Student: The target is an HxlR family transcriptional regulator from Marinococcus.

Target sequence: MMDPFQAHCEMEVTLAVISGKWKADIVQILSDGTPRRYGFFQKILPEVTPKILTNQLRELENAGILTRAIYPEVPVRVEYQLTEAGTGLLPILEALEIWAQSYTKKIR

Starting antibody Fv: VH: QVQLVQSGAEVKKPGASVKVSCKAFGYNSGIQDIHWVRQAPGQGLEWVGWIKMIDGKTNYAQKFQGRVTMTRDTSISTAYMELSRLRSDDTAVYYCARALYGSKALNRWGQGTMVTVSS VL: DIQMTQSPSSVSASVGDRVTIACRASESVSNYLNWYQQRPGKAPQLLIYAATNLLSGVPSRFSGSGSGTDFTLTINSLQPEDFATYYCQQSYSSRYTFGGGTKLEIK

Computed backbone of the complex, before any changes:
């Protein structure tokens, strides 16, 4: 059930959720609550390949950070939106960004 | 490290328009929201509005509805604020600023653009 | 729009003093309350975000407190470089608003 040494597991989950070149950017793009289609991510992140973007989105979905909604129109519309858990990452990523600014300044 | 560089000072006559630019440098410059804040001489800070760089959506302070237009050119990571039908009380320093994406606090500020409206 | 009332409008204090600046919102802004310092002739600089979080590089003599509608900025052991105007600002609403400012004069 619960492992009494779950602290390692919790940090490992956190690192898995944010590890990946594009995951923080995907969360940031969704941060205002607006559902976004797959092509929107490609437009904002032109350097990402479709394979990598699809994998990053799938990993975030599987981790419960975002949801993928399918609307049966022609052509089919697929949209992504942050979950409550995903929204909870925003202050954490903000703190990491602020930390990185100080860190980068020190090492020049 | 996002840095914001604004266009130079402007002198305008009443009734004219002014367009101030704000170029963002660095990582995430195409994702960030850009806010505009002005400060008349000897006065406090006044929020004018924001533009989302990712989709161009805008939101303006009620006071400026109908007179302000914010646009962006994503190819050069630049936001613009245009204020029309200028009056002498629009004389102010106009700042652009970048918001943090969690707290939405304005973390990075441009150097400011002085706009003087005089006859 | 959410109105931000800041007090006092000015304060005169000595080096080493403790200064407290109050900010009240017309409705709850949760913890979306930020504090800025503006030195004469300079752009504002963020000091505190989300009510209580000190931005990296800001001296520890600055602290923020409060939630909901009532917030304070405290400067412990005032230094000569703290001469500036201080603003609170809510980022809860899609339309931001600033307090009127507090001019801190150091003798």
């Amino acid at each position: 059930m619960m492992d009494p040494f779950q602290a390692h597991c919790e940090m490992e989950v956190t690192l898995a959720v944010i590890s990946g070149k594009w995951k923080a950017d995907i969360v940031q793009i969704l941060s205002d609550g607006t559902p976004r289609r797959y092509g929107f991510f490609q437009k904002i992140l032109p350097e990402v390949t479709p394979k990598i973007l699809t994998n990053q989105l799938r990993e975030l979905e599987n981790a419960g950070i975002l949801t993928r909604a399918i609307y049966p129109e022609v052509p089919v519309r697929v949209e992504y939106q942050l979950t409550e858990a995903g929204t909870g990452l925003l202050p954490i990523l903000e703190a990491l960004e602020i930390w990185a600014q100080s860190y980068t300044k020190k090492i020049r | 490290q996002v840095q914001l560089v604004q266009s130079g000072a402007e002198v305008k006559k009443p009734g004219a328009s002014v367009k101030v630019s704000c170029k963002a440098f660095g990582y995430n410059s195409g994702i960030q929201d850009i806010h505009w804040v002005r400060q008349a001489p000897g006065q406090g800070l006044e929020w004018v509005g924001w533009i989302k760089m990712i989709d161009g959506k805008t939101n303006y302070a009620q006071k400026f509805q109908g007179r302000v237009t914010m646009t962006r050119d994503t190819s050069i990571s630049t936001a613009y604020m245009e204020l029309s039908r200028l009056r002498s009380d629009d004389t102010a320093v106009y700042y652009c600023a970048r918001a943090l994406y969690g707290s939405k606090a304005l973390n990075r500020w441009g150097q400011g653009t002085m706009v003087t409206v005089s006859s | 729009d959410i109105q931000m009332t800041q007090s006092p409008s000015s304060v005169s204090a000595s080096v080493g003093d403790r200064v407290t600046i109050a900010c009240r919102a017309s409705e709850s802004v949760s913890n979306y309350l930020n504090w800025y310092q503006q030195r004469p002739g300079k752009a504002p600089q963020l000091l505190i975000y989300a009510a209580t979080n000190l931005l990296s590089g800001v001296p520890s003599r600055f602290s923020g407190s409060g939630s909901g509608t009532d917030f304070t900025l405290t400067i412990n052991s005032l230094q000569p470089e703290d001469f500036a105007t201080y603003y609170c600002q809510q980022s809860y609403s899609s339309r931001y608003t600033f307090g009127g400012g507090t001019k801190l004069e150091i003798k």

Tutor: All the structures and outcomes here are computed predictions, and none has been tested by experiment.

Student: With each chain numbered sequentially, round 1 is VH I54P. What happens?

Tutor: It is a predicted loss. VH Ile54, in CDR-H2, rests against target Phe40 and Ile44, whereas the proline variant cannot be placed reliably. Proline has less reach and restricts the backbone, so it may fit this hydrophobic patch poorly.

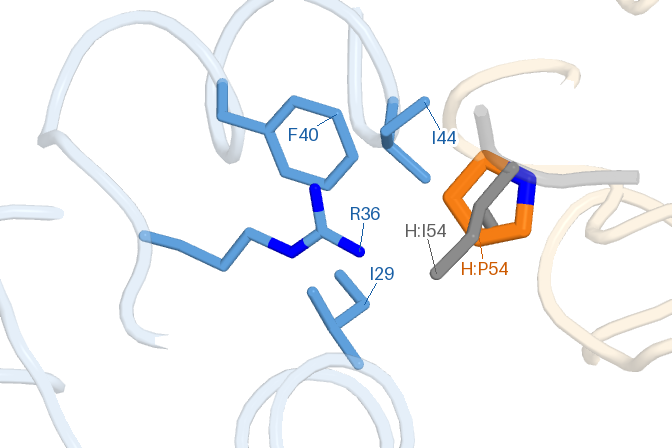
VH I54P is shown with the old side chain gray, the new one orange, and target Ile29, Arg36, Phe40 and Ile44 blue. Throughout, dashed lines are the polar contacts of just the one model drawn; some don't hold up in repeat predictions, and the text doesn't count them.

Student: What about VH S103N in round 2?

Tutor: A large predicted loss. VH Ser103, in CDR-H3, hydrogen-bonds to target Glu94 through both backbone and side chain. Asparagine yields no dependable pose to inspect, but its longer amide may be unable to stand in for the short hydroxyl.

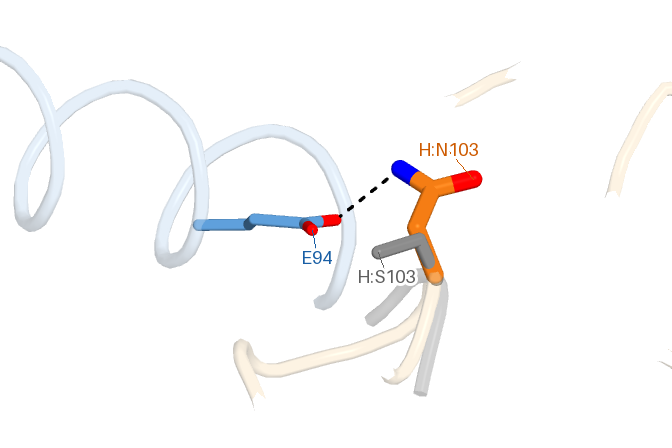
VH S103N is shown with target Glu94.

Student: And VH D55E in round 3?

Tutor: The predicted loss is large. VH Asp55, in CDR-H2, forms a salt bridge with target Arg36 and touches target Phe40, while lying near the negatively charged target Asp32. With glutamate, the binding arrangement is uncertain. Since the charge is the same, the extra length is the likely problem.

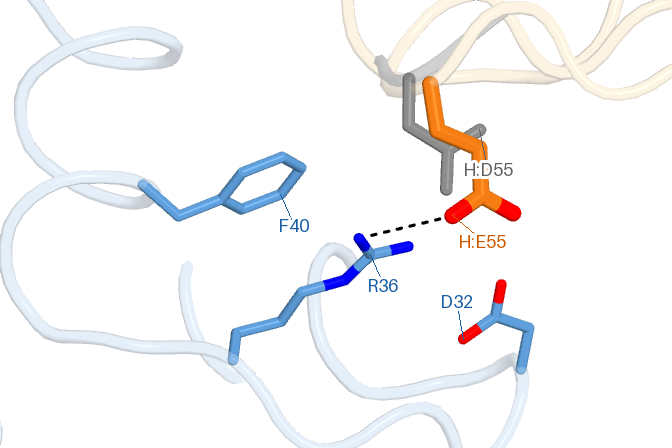
VH D55E appears beside target Asp32, Arg36 and Phe40.

Student: Round 4 combines VH N28K+Q32R. How does it fare?

Tutor: It brings a predicted gain and becomes the parent sequence, the one we build on and compare against. Both positions are in CDR-H1. VH Asn28 hydrogen-bonds to target Gln28, while the new lysine lies against target Asp25 and pairs with target Glu47. VH Gln32 has no stable contact, but arginine packs and hydrogen-bonds with target Gln28 and forms a salt bridge with target Glu97. VH Asn107 also picks up a hydrogen bond to target Gln101. Positive charge plausibly suits this acidic surface, though neither substitution can be credited alone.

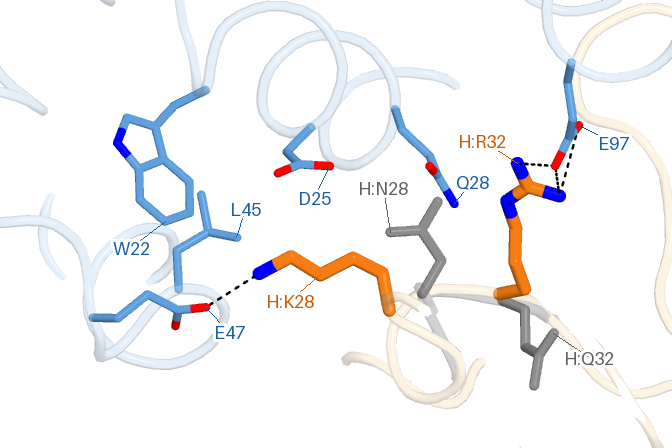
VH N28K+Q32R is shown among target Trp22, Asp25, Gln28, Leu45, Glu47 and Glu97.

Student: What does VH G102A do in round 5?

Tutor: This is a predicted gain, and it is carried forward. VH Ala102 keeps glycine's backbone hydrogen bond to target Glu94 and nestles against target Leu90, Pro91 and Glu94. Next door, VH Tyr101 adds contact with target Leu90 and hydrogen bonds to target Glu94, although VL Tyr49 loses touch with that glutamate. The methyl group may fill a small gap and steady the loop.

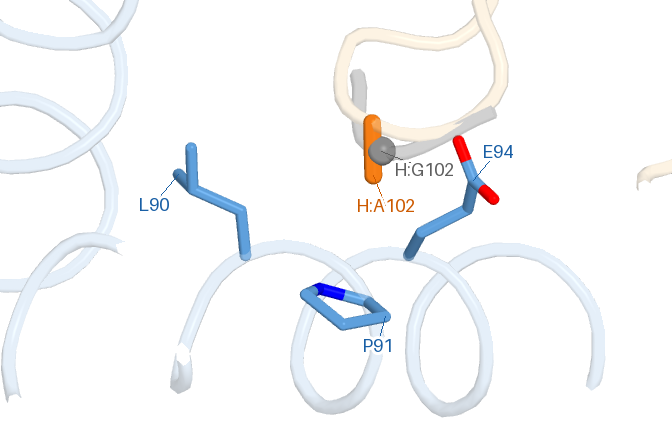
VH G102A is drawn with target Leu90, Pro91 and Glu94.

Student: Round 6 is VH D55S+R108F. What is the result?

Tutor: The pair gives a predicted loss. VH Ser55 only grazes target Arg36, so the salt bridge goes, along with the repulsion from target Asp32. In CDR-H3, VH Phe108 packs against target Gln101, which the arginine hardly reaches. The missing salt bridge is a plausible cause, but the two effects are not separated.

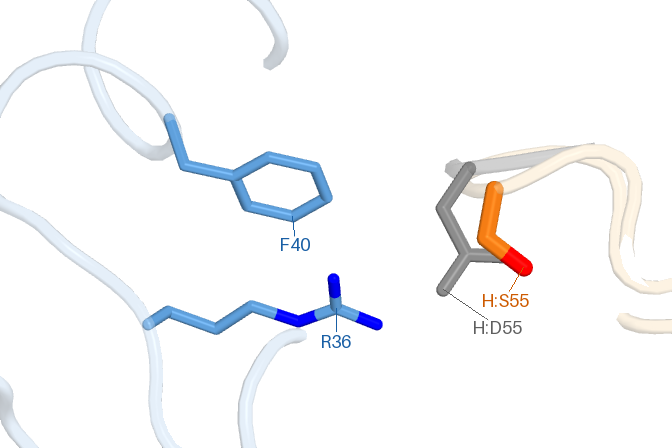
VH D55S is shown with target Arg36 and Phe40.

Student: Round 7 tries VH S103N on the current parent sequence. How does it compare?

Tutor: Again a predicted loss. This time there is a pose to read: VH Asn103 keeps the backbone hydrogen bond to target Glu94 but lacks serine's side-chain bond. That supports a specific role for the hydroxyl.

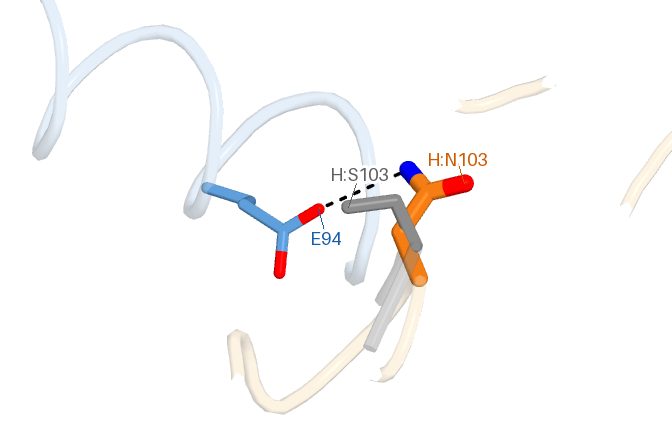
VH S103N appears beside target Glu94.

Student: And round 8, VH K104V?

Tutor: It produces a predicted loss. Both lysine and valine at this CDR-H3 position merely brush target Glu94, so the contacts do not explain the result.

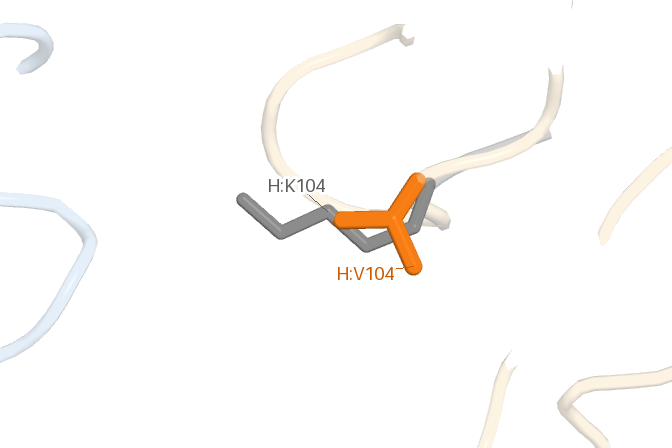
VH K104V is shown with no target residue near enough to draw.

Student: What comes of VH D55T+Y101N in round 9?

Tutor: A large loss is predicted. VH Thr55 gives up the salt bridge to target Arg36. VH Tyr101 lies against target Gln28, Leu90, Leu93 and Glu94 and hydrogen-bonds to the target backbone, while asparagine retains only the Gln28 contact and its own backbone bond to Glu94. A new contact between VL Ser56 and target Ile98 does not compensate. Lost charge pairing, lost hydrophobic packing or both could be responsible.

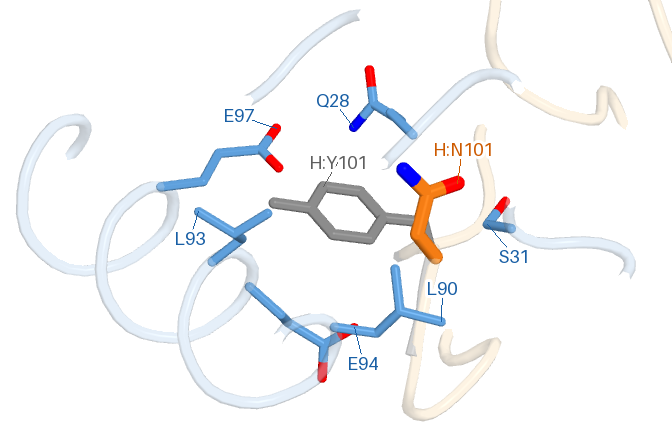
VH Y101N is drawn among target Gln28, Ser31, Leu90, Leu93, Glu94 and Glu97.

Student: Round 10 is VH K28T. What follows?

Tutor: The prediction is essentially unchanged, and the parent sequence stays. In that parent, VH Lys28 makes its salt bridge with target Asp25, whereas threonine only skims target Asp25, Gln28 and Glu97. The bridge seems dispensable, perhaps because exposed charges are already well satisfied by water.

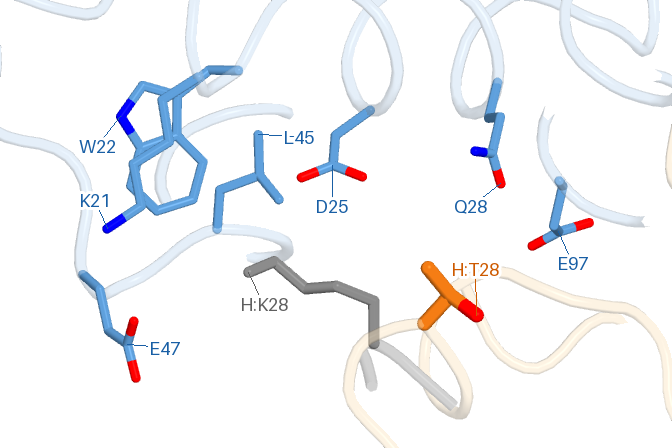
VH K28T is shown with nearby target residues including Asp25, Gln28, Glu47 and Glu97.

Student: How about VH R108L in round 11?

Tutor: Neither a gain nor a loss is predicted, so it is not kept. VH Arg108 scarcely meets target Gln101, and leucine makes no lasting contact. The hydrogen bond from VH Arg32 to target Gln28 also disappears, at no evident cost.

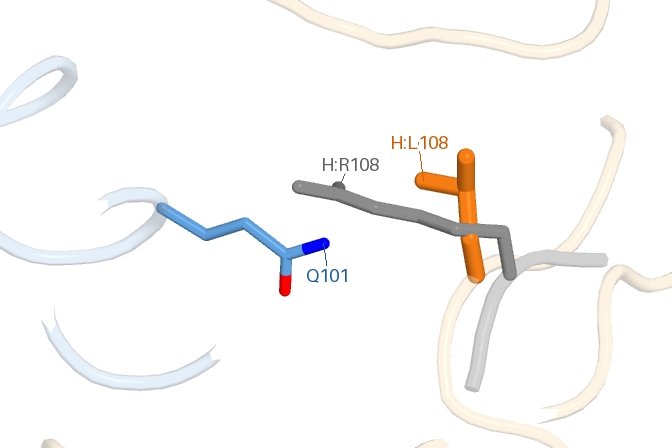
VH R108L appears with target Gln101.

Student: And VH R32Y in round 12?

Tutor: It comes out about level, and arginine stays. Tyrosine gives up the contacts with target Gln28 and the salt bridge to target Glu97, while VH Ile54 gains contact with target Ile29. Either that compensates or the arginine matters less than its contacts suggest. Each positive residue from round 4 can therefore be replaced singly with little predicted effect.

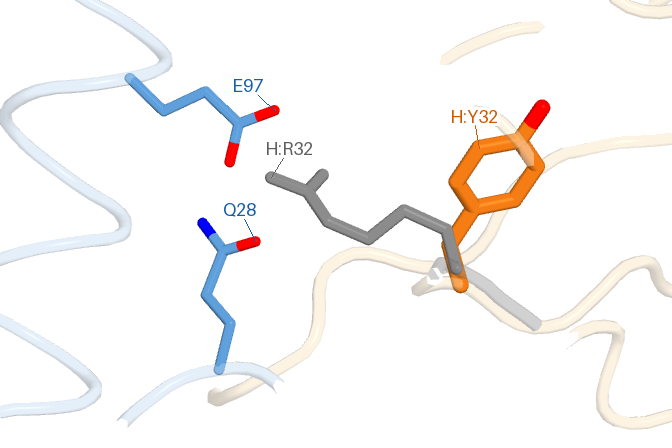
VH R32Y is drawn with target Gln28 and Glu97.

Student: What does round 13, VH I54W, give?

Tutor: A predicted loss. Tryptophan still meets target Phe40 and Ile44, but VH Lys52 now sits near the like-charged target Arg36, and VH Arg32 loses its hydrogen bond to target Gln28. VH Asp55 does escape its close approach to target Asp32. The bulky ring may displace its neighbours, and together with proline it suggests that isoleucine's shape suits this site.

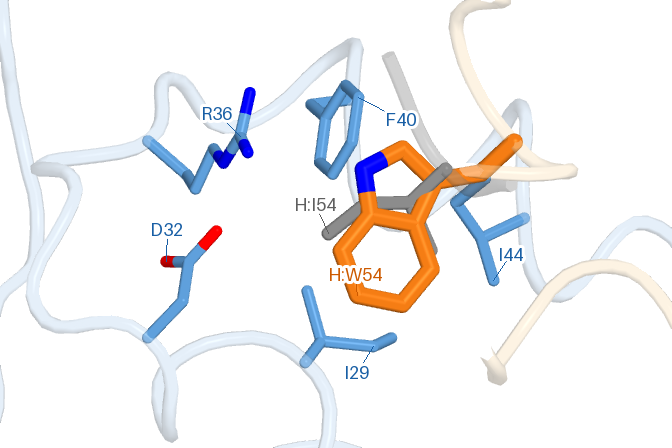
VH I54W is shown among target Ile29, Asp32, Arg36, Phe40 and Ile44.

Student: Round 14 is VH Y101L. How does that do?

Tutor: It yields a predicted gain and joins the parent sequence. Leucine keeps the packing with target Gln28, Leu90 and Leu93 and the backbone bond to target Glu94. It sheds tyrosine's side-chain hydrogen bonds and its packing against that glutamate, which VL Tyr49 touches again. VH Lys28 loses its bridge to target Asp25, and VH Arg32 its packing against target Gln28. A compact hydrophobic side chain apparently fits better here, with no need for a hydroxyl.

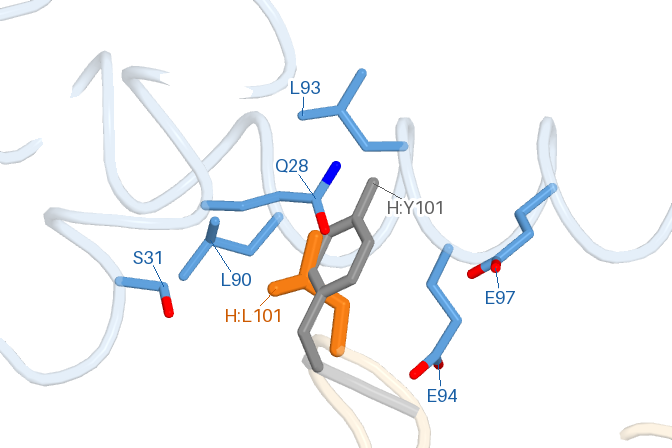
VH Y101L appears among target Gln28, Ser31, Leu90, Leu93, Glu94 and Glu97.

Student: What about VH R108S in round 15?

Tutor: No appreciable change is predicted, so the parent sequence stands. Serine drops arginine's marginal contact with target Gln101. As with leucine, this suggests the position contributes little.

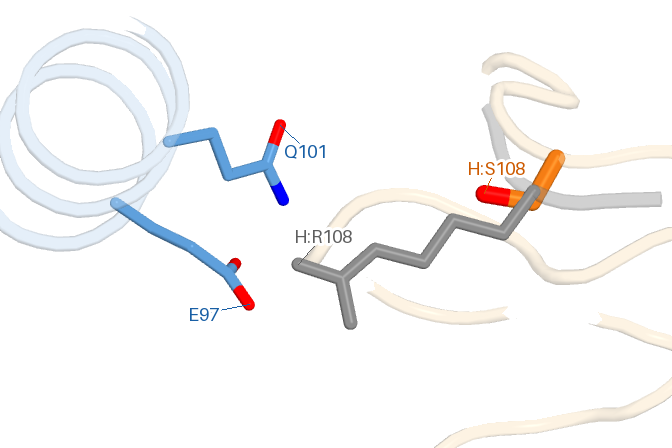
VH R108S is shown with target Glu97 and Gln101.

Student: And VH L100W in round 16?

Tutor: That substitution causes a large predicted loss. Both side chains at this CDR-H3 position lie against target Glu94 and Ile98. With tryptophan, however, VL Tyr49 loses target Glu94 and VL Leu55 loses target Ile98, even as VH Lys28 regains its bridge to target Asp25. The larger ring probably crowds the place where VH and VL meet the target helix.

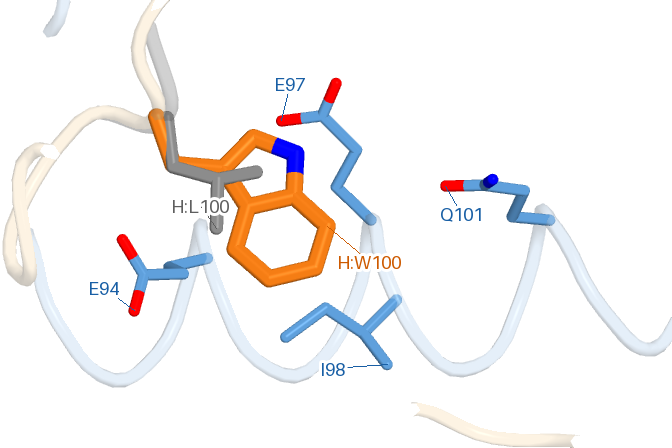
VH L100W is drawn with target Glu94, Glu97, Ile98 and Gln101.

Student: Which design is best overall?

Tutor: The one from round 14, carrying VH N28K+Q32R+Y101L+G102A with VL unchanged. It shows a large predicted gain over the start, and its interface is modelled with confidence.

Final sequence: VH: QVQLVQSGAEVKKPGASVKVSCKAFGYKSGIRDIHWVRQAPGQGLEWVGWIKMIDGKTNYAQKFQGRVTMTRDTSISTAYMELSRLRSDDTAVYYCARALLASKALNRWGQGTMVTVSS VL: DIQMTQSPSSVSASVGDRVTIACRASESVSNYLNWYQQRPGKAPQLLIYAATNLLSGVPSRFSGSGSGTDFTLTINSLQPEDFATYYCQQSYSSRYTFGGGTKLEIK

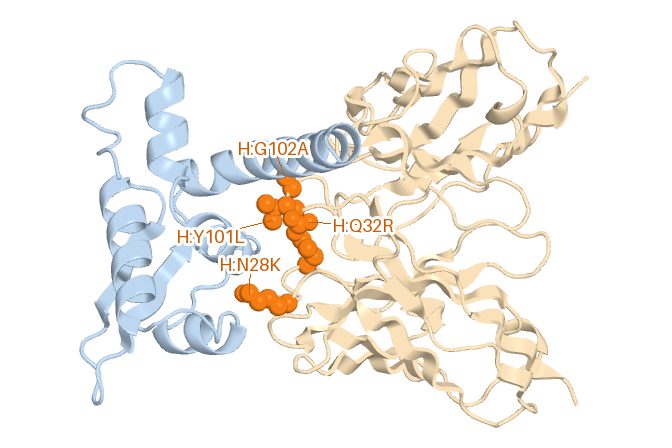
The whole final complex is shown with the target pale blue, the binder pale orange and the side chains that differ from the start as orange spheres.

Student: So what does this target want from a binder?

Tutor: The predictions favor a snug CDR-H3 along the target helix from Leu90 to Ile98: leucines at VH 100 and 101, alanine at VH 102, and serine at VH 103, whose hydroxyl joins the loop backbone in bonding to target Glu94. VL Tyr49 and Leu55 add packing on that helix, and VL Ser56 hydrogen-bonds to target Ser102.

In CDR-H2, they favor isoleucine at VH 54 against target Phe40 and Ile44, and the short aspartate at VH 55 facing target Arg36. VH Lys52 pairs with target Asp32, and VH Ile31 rests on target Gln28 and Ile29, though neither is varied here. Positive residues at VH 28 and 32 help when introduced together, yet neither seems essential. Lysine is preferred to valine at VH 104, while VH 108 tolerates leucine or serine.

The predictions argue against tryptophan at VH 54 or 100, proline at VH 54, glutamate at VH 55 and asparagine at VH 103, and, less certainly, against removing the charge at VH 55 or putting a small polar residue at VH 101.